# Fitting a nanobody to the helical face of a Spiribacter HPt domain

The nanobody covers a mostly helical surface of an HPt domain-containing protein from Spiribacter, a hydrophobic patch bordered by polar and acidic side chains. All structures and binding effects here are computed rather than measured, and may be mistaken.

Target sequence: MNADDFDKEAGLACVEGDEALYEAVLTVFHQQITEEFAELPAALRDGRDAPVARQVHTLKGSAGSVGAKRLEAAASAIDRRLKADQWPLEEALIDELDAALRSAAESLRPMI

Starting nanobody: EVQLVESGGGLVQAGGSLRLSCVASGITSELEVMAWYRQPPGNERDWVATIVLDLTSYADSVKGRFTVSRDNAKNTLYLQMNSLEPEDTATYYCWDFFDNIWGQGTLVTVSS

Structure prediction before any mutation:
């Protein structure tokens, strides 16, 4: 796991400090970012709607819980824009989300 | 929409046992990060147990007395509670990490 993408101490809080449980959470998180959230950047380029906004909000929370700091920050920046009704989104924000998703997935690959 | 419904609560004498169920329905990905929390009357919600894939972790106050398990075929999370004490009296909630969804709760009352 790449420490530049993940803050292990922050993420361990979600499992009350259990390292083995944390590794299992990361396995599940990897599946979600490579499946459910994989198309989120493309969906954001198509436009804002309620399901996409909910996915961004969920990703922000999930990333924060596991300590995925870069991904959390990327999702948070977009979540803030959507909640403030600031549309269309800057392409750079969507590009950063896409890059953060890919970097997190690569960082977790050796563990699964 | 994802929904969690707890059941199995009730009145039980100290030293007794109960098994709680939490049935998940809707669009759950069968991702397997689930937890039990409880809220004693007039108090804050406390963590009880977490299950991630095949791994479990428990709060010290319930360790050895409570067992969390899951039946993936039924999308159901269980909490087996043995050697119940009056201090276990609370409304018990299940929580789905990925969907960030709470159930409505089931009341457990342990009388002395």

Numbering is sequential along each chain, with no antibody scheme. Mutations are always in the binder, and each design is compared with the incumbent, the best so far.

Initially, binder Val33 in CDR1 rests on target Val25 and Val28, while CDR2 covers target Leu21, Ala24, Val25 and Val28. In CDR3, Phe97 meets target Ser65 and Val66, and Phe98 meets target Gln32. Framework Trp47 lies against target Glu16.

## CDR2 and CDR3 across the hydrophobic patch

All told, the Val52Ile + Phe98Trp variant is predicted to bind more weakly. The mutations enlarge side chains that sit on target Leu21, Ala24 and Val25 and on target Gln32, respectively. Crowding is possible, but no reliable pose emerges to show it.

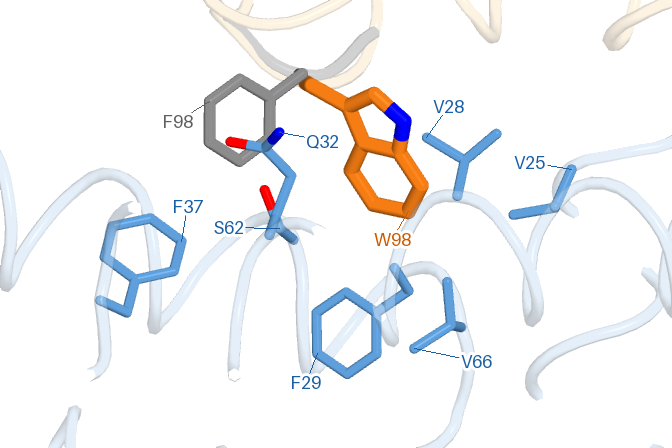
Phe98Trp overlaid on the earlier pose near target Val28, Phe29 and Gln32, with the old side chain gray, the new one orange and target residues blue. Throughout, dashed lines are the polar contacts of just the one model drawn; some don't hold up in repeat predictions, and the text doesn't count them.

Ser29Thr + Val52Leu + Leu53Phe is evaluated for binding, and the predicted call is unfavorable. Binder Ser29 has no steady contact to lose, while the CDR2 mutations add bulk over the target helix from Leu21 to Val28. The variant's placement is uncertain, so the cause stays open.

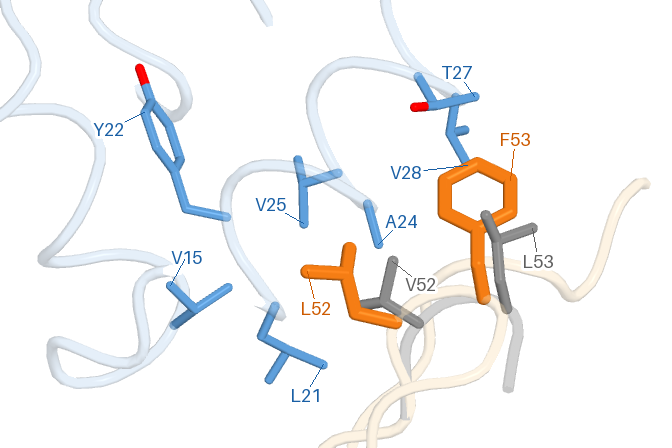
Val52Leu + Leu53Phe overlaid on the earlier pose, with target Leu21, Ala24, Val25 and Val28.

Looking at Val52Pro + Phe98Trp today. Predicted call: reduces binding. Again there is no dependable pose. Proline could distort CDR2, or the shared tryptophan could fit poorly near target Gln32, but neither is tested alone.

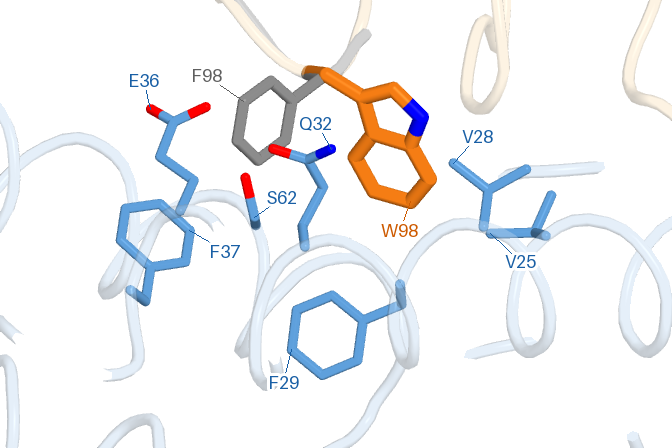
Phe98Trp overlaid on the earlier pose, with target Phe29, Gln32 and Glu36.

Introducing Val52Ala + Phe98Leu + Asp99Arg is expected to raise binding. Ala52 keeps contact with target Leu21, and Leu98 leaves target Gln32 for Val28, Phe29 and Ser62, a more hydrophobic setting. Where Asp99 had no stable partner, Arg99 forms a salt bridge with target Glu36 and leans on target Thr58. Both shape and charge plausibly contribute. This becomes the incumbent.

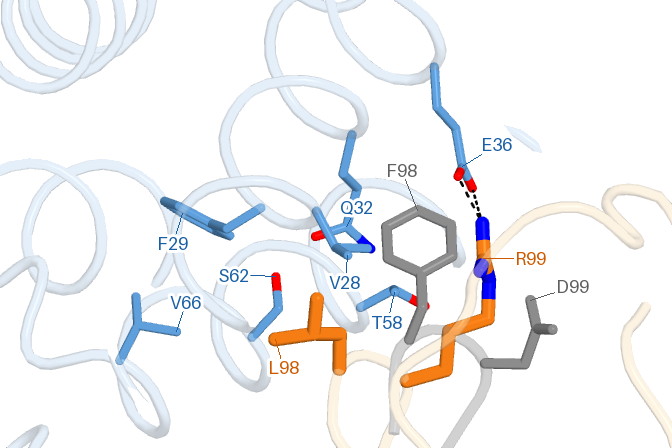
Phe98Leu + Asp99Arg with target Val28, Phe29, Glu36 and Thr58.

Modelled binding under Thr50Val + Arg99Lys is impaired. Position 50 still touches target Leu21. Lys99 makes a backbone hydrogen bond with target Thr58 but lacks the salt bridge, and binder Phe97 loses target Val15. Positive charge alone may not replace arginine's reach and forked tip.

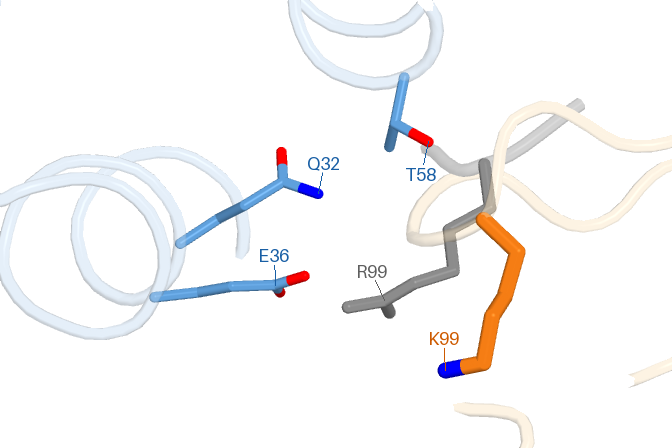
Arg99Lys with target Gln32, Glu36 and Thr58.

## Around the helix from target Ala20 to Val28

Given Leu55Tyr + Ser57Gly, binding is expected to be greatly improved. Position 55 moves from target Ala20 and Leu21 to Ala20 and Ala24, whose small side chains may leave room for a flat ring. Gly57, like the serine, only grazes target Asp18 and Leu21. The binder shifts, bringing its Trp47 onto target Val15 and Leu21 and giving its Asp60 a backbone hydrogen bond with target Glu16. Both mutations carry forward.

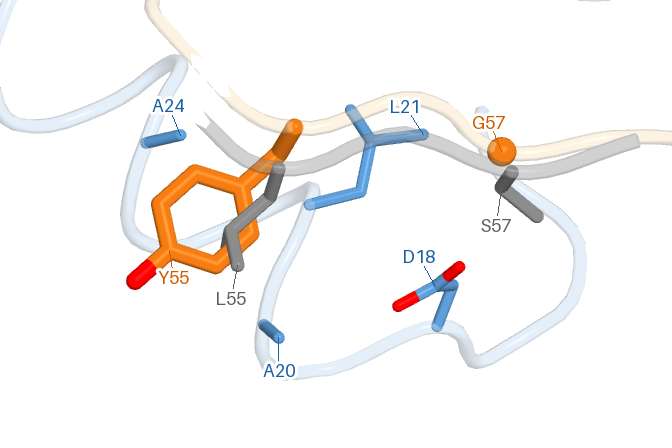
Leu55Tyr + Ser57Gly with target Asp18, Ala20, Leu21 and Ala24.

All told, the Glu30Arg + Glu32Leu + Leu53Ala variant is predicted to bind far more weakly. Leu32 sits more firmly on target Val28 than the glutamate did, but Ala53 gives up most of leucine's contact with target Thr27 and Val28. Binder Asp60 loses its hydrogen bond. Position 30 has no steady contact before or after, leaving its role unclear.

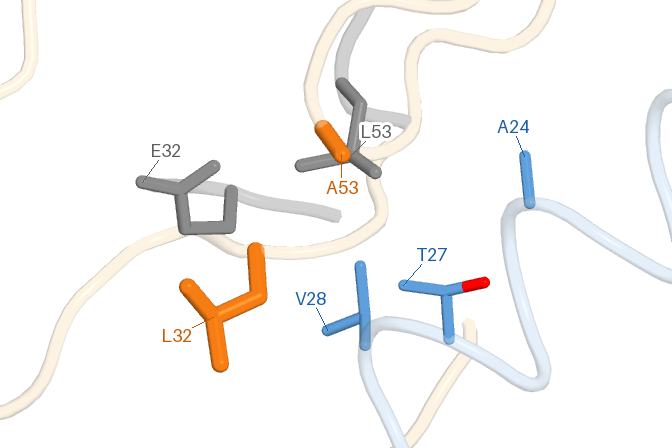
Leu53Ala + Glu32Leu with target Ala24, Thr27 and Val28.

Gly57Ala + Ala59Val + Phe97Trp is evaluated, and the computed call is strongly unfavorable. Binder positions 57 and 59 only skim the surface in the incumbent, whereas its Phe97 nestles among target Val25, Val28, Phe29, Ser62 and Val66. Tryptophan may overfill that space, though no trustworthy pose confirms this.

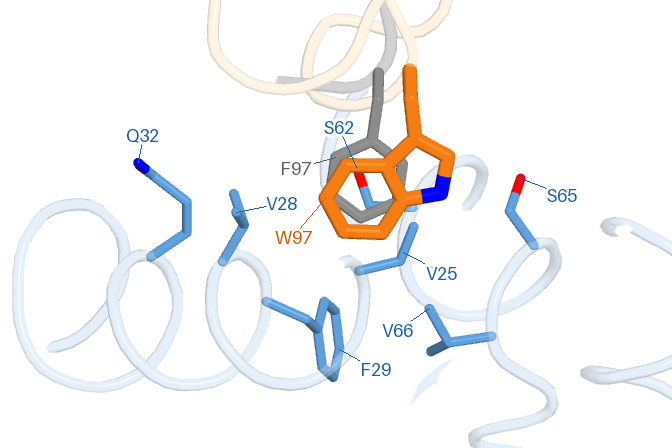
Phe97Trp with target Val25, Val28, Phe29, Ser62 and Val66.

Looking at Thr50Ile + Ala52Leu + Leu53Asp today. Predicted call: sharply reduces binding. The nanobody docks differently. Ile50 spreads along the helix from target Leu21, and Leu52 reaches target Val25, Val28 and Phe29. Asp53 leaves the hydrophobic patch and lands near target Glu36, where like charges probably repel. Broader packing by individual residues need not make a better interface.

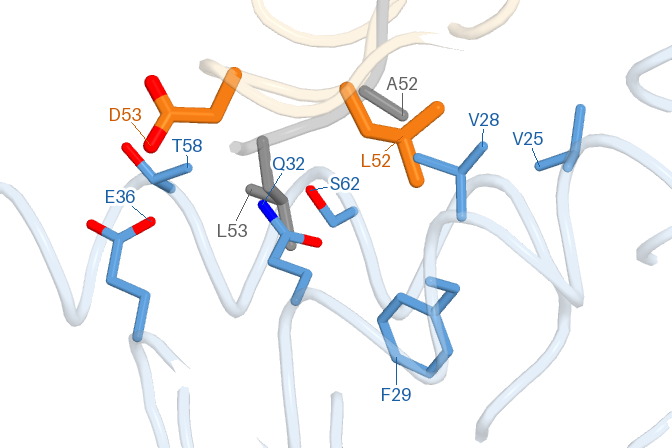
Ala52Leu + Leu53Asp, with the old binder overlaid on the new pose, near target Val25, Phe29 and Glu36.

Introducing Tyr55Trp + Gly57Ser is expected to lower binding substantially. A larger ring replaces the tyrosine on target Ala20 and Ala24, and serine returns at 57. Without a reliable pose, contacts cannot explain the loss.

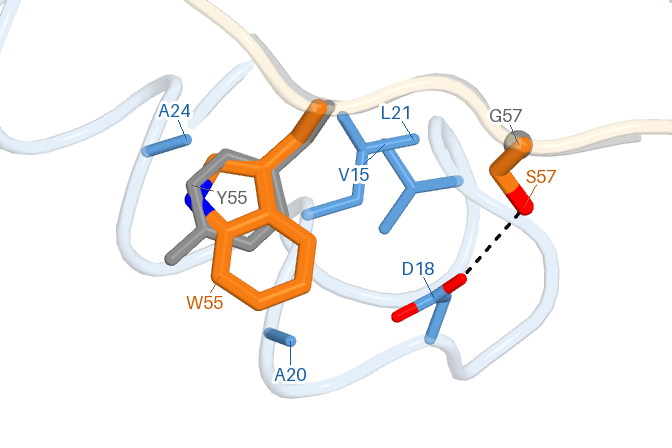
Tyr55Trp + Gly57Ser with target Asp18, Ala20, Leu21 and Ala24.

Predicted binding under Thr28Pro + Glu32Leu + Leu53Ala is improved. Leu32 and Ala53 touch target Val28 only lightly, but the pose shifts. Binder Leu31 gains target Gln31, binder Val33 regains target Val25, and Tyr55 hydrogen-bonds to target Asp18, while binder Trp47 loses its packing.

This design differs from the much poorer Glu30Arg combination only at binder positions 28 and 30, neither in steady contact. Proline may shape CDR1 favorably, arginine may disturb it, or both. All three mutations enter the incumbent.

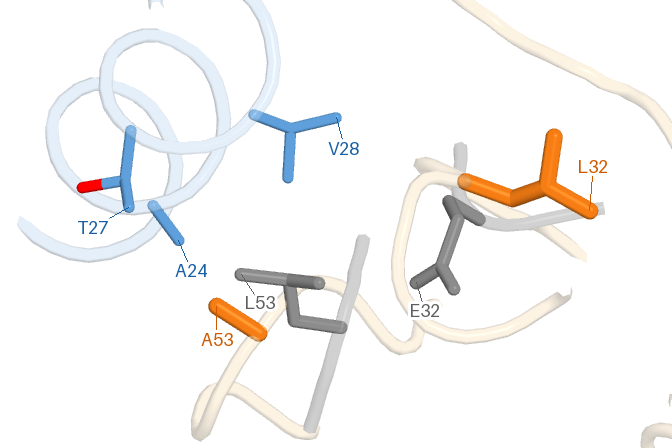
Leu53Ala + Glu32Leu beside target Ala24, Thr27 and Val28.

## The loops flanking target Val25 and Val28

Given Met34Val + Phe97Met + Leu98Phe, expected binding is essentially unaltered. Met97 loosens the contacts with target Val15, Val25 and Ser65, while Phe98 adds target Val25 and Val66, so the effects may cancel. Position 34 has no steady contact either way. The incumbent stays.

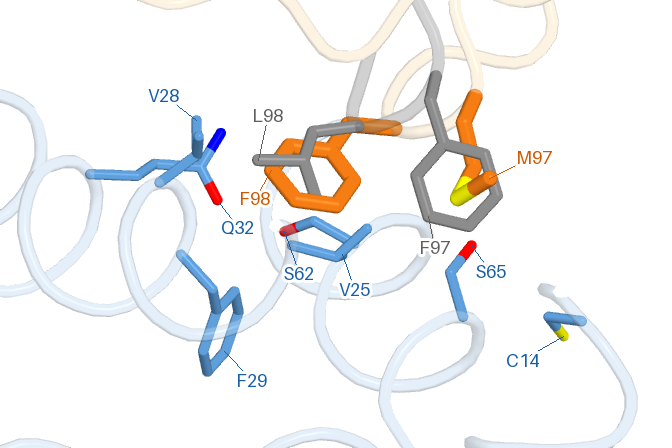
Leu98Phe + Phe97Met with target Val25, Phe29, Ser62 and Ser65.

All told, the Leu98Phe + Arg99Tyr + Asn100Asp variant is modelled to bind more weakly. Phe98 covers more surface but loses the backbone hydrogen bond to target Ser62. Tyr99 replaces the salt bridge to target Glu36 with a hydrogen bond, probably a poorer match for the charge. Position 100 stays unengaged.

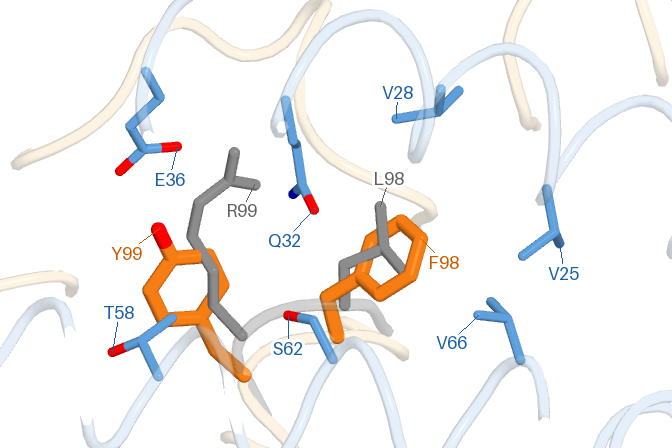
Leu98Phe + Arg99Tyr with target Val28, Glu36, Thr58 and Ser62.

Ala52Tyr + Ala53Leu is evaluated, and the predicted call is strongly unfavorable. Together the alanines brush target Leu21, Ala24 and Val28, and their replacements yield no dependable pose. Earlier incumbents carry Leu53, so tyrosine's bulk is the likelier problem.

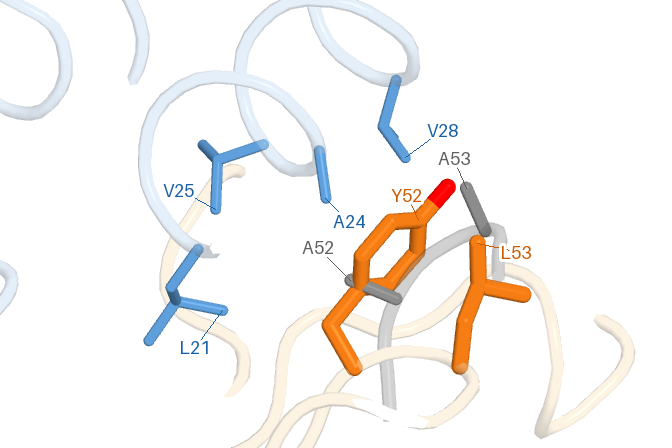
Ala52Tyr + Ala53Leu with target Leu21, Ala24, Val25 and Val28.

Looking at Leu98Phe + Arg99Tyr today. Predicted call: reduces binding. Phe98 again spreads out without the backbone bond, and Tyr99 keeps target Thr58 but loses Glu36. The decline therefore does not require Asn100Asp. Since Leu98Phe also appears in a neutral design, the missing salt bridge is the leading suspect.

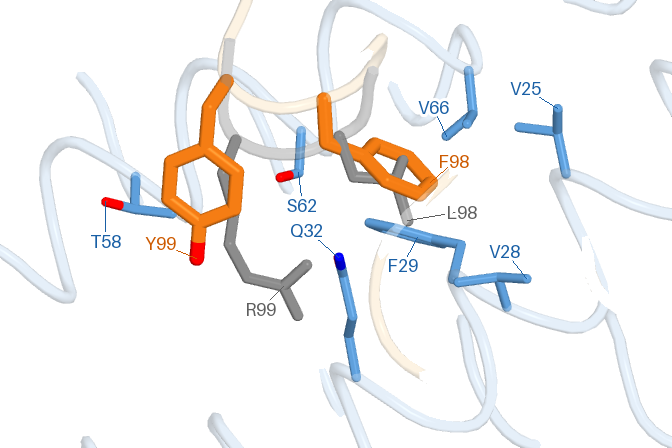
Leu98Phe + Arg99Tyr with target Phe29, Gln32, Thr58 and Ser62.

## The polar borders at target Asp18 and Gln31

Introducing Thr50Ala + Ala53Trp + Tyr55Ile is predicted to lower binding greatly. Ala50 meets target Leu21 and Trp53 meets target Val28, but Ile55 has no hydroxyl to offer target Asp18. The pose shifts, breaking the Arg99 salt bridge and pulling binder Leu31 off target Gln31. The new packing apparently cannot compensate.

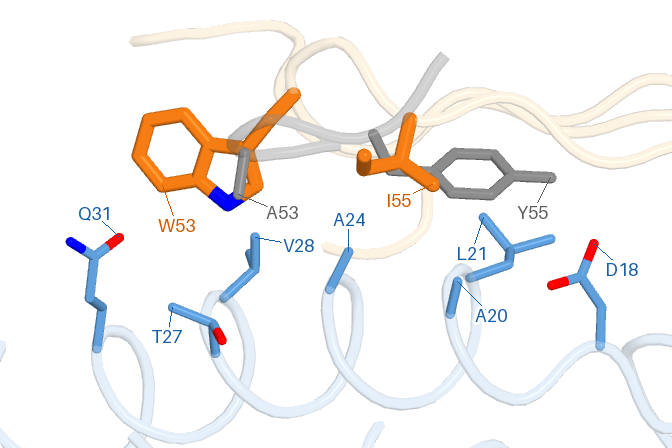
Tyr55Ile + Ala53Trp with target Asp18, Ala20, Leu21 and Val28.

Computed binding under Val33Ile + Tyr55Asp + Phe97Ile is severely impaired. Ile33 retains target Val25 and Val28. Asp55 trades tyrosine's contacts for target Ala24, and an acid is probably ill suited to the region around target Asp18. Ile97 touches target Cys14 and makes a backbone hydrogen bond with target Ser65, but gives up target Val15 and Val25.

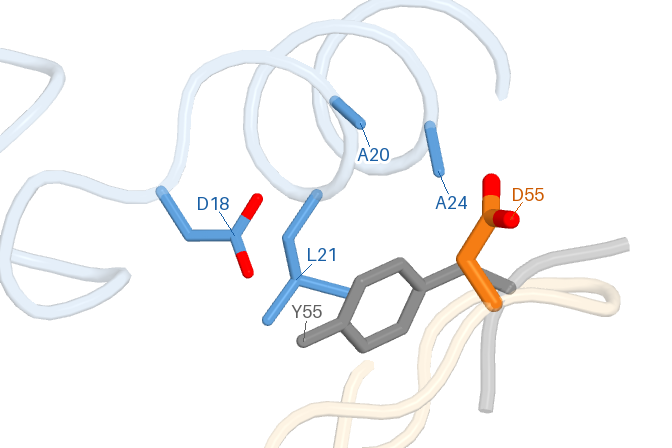
Tyr55Asp with target Asp18, Ala20, Leu21 and Ala24.

Given Leu32Arg + Thr50Ser, expected binding is greatly diminished. Arg32 settles on target Val28 and hydrogen-bonds to target Gln31, and Ser50 draws closer to target Leu21. However, the binder shifts, separating its Leu31 from target Gln31, its Phe97 from target Val15 and its Arg99 from target Glu36. These losses seem to outweigh the local gains.

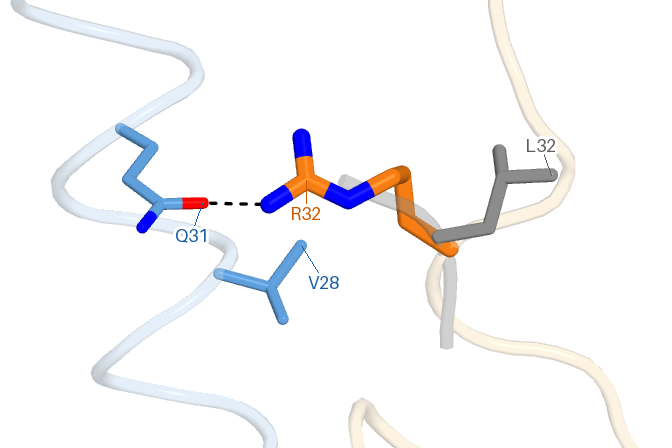
Leu32Arg with target Val28 and Gln31.

## The whole interface

The best design is Thr28Pro + Glu32Leu + Val52Ala + Leu53Ala + Leu55Tyr + Ser57Gly + Phe98Leu + Asp99Arg. It is predicted to bind far better than the starting nanobody, through a confidently modelled interface.

Final sequence: EVQLVESGGGLVQAGGSLRLSCVASGIPSELLVMAWYRQPPGNERDWVATIAADYTGYADSVKGRFTVSRDNAKNTLYLQMNSLEPEDTATYYCWDFLRNIWGQGTLVTVSS

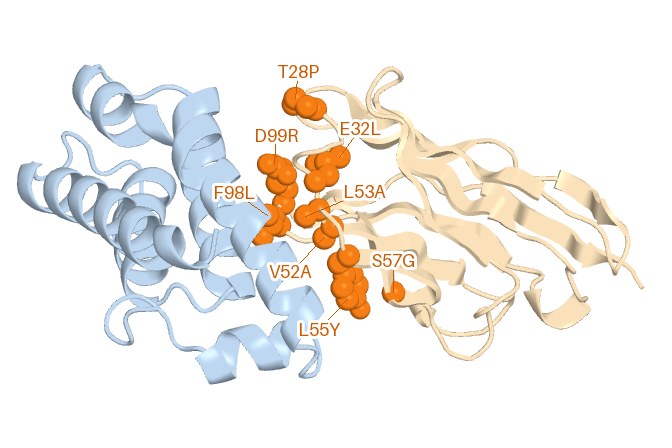
The whole final complex, with the target pale blue, the binder pale orange and side chains that differ from the start as orange spheres.

The predictions favor a hydrophobic center with polar anchors on either side, although grouped mutations make each residue's share an inference. In the center, they favor binder Val33 on target Val25 and Val28, aromatic Phe97 on target Val15, Val25 and Ser65, and medium-sized Leu98 on target Val28, Phe29 and Ser62. Binder Leu31 adds packing against target Gln31.

At one edge, Tyr55 offers a ring to target Ala20 and Leu21 and a hydrogen bond to target Asp18. At the other, long, positive Arg99 pairs with target Glu36. Small residues at binder positions 52, 53 and 57 accompany this fit, as does proline at 28.

The predictions disfavor designs with extra bulk at binder position 52, tryptophan at 53, 55, 97 or 98, aspartate at 53 or 55, or new contacts gained at the cost of the Arg99 salt bridge.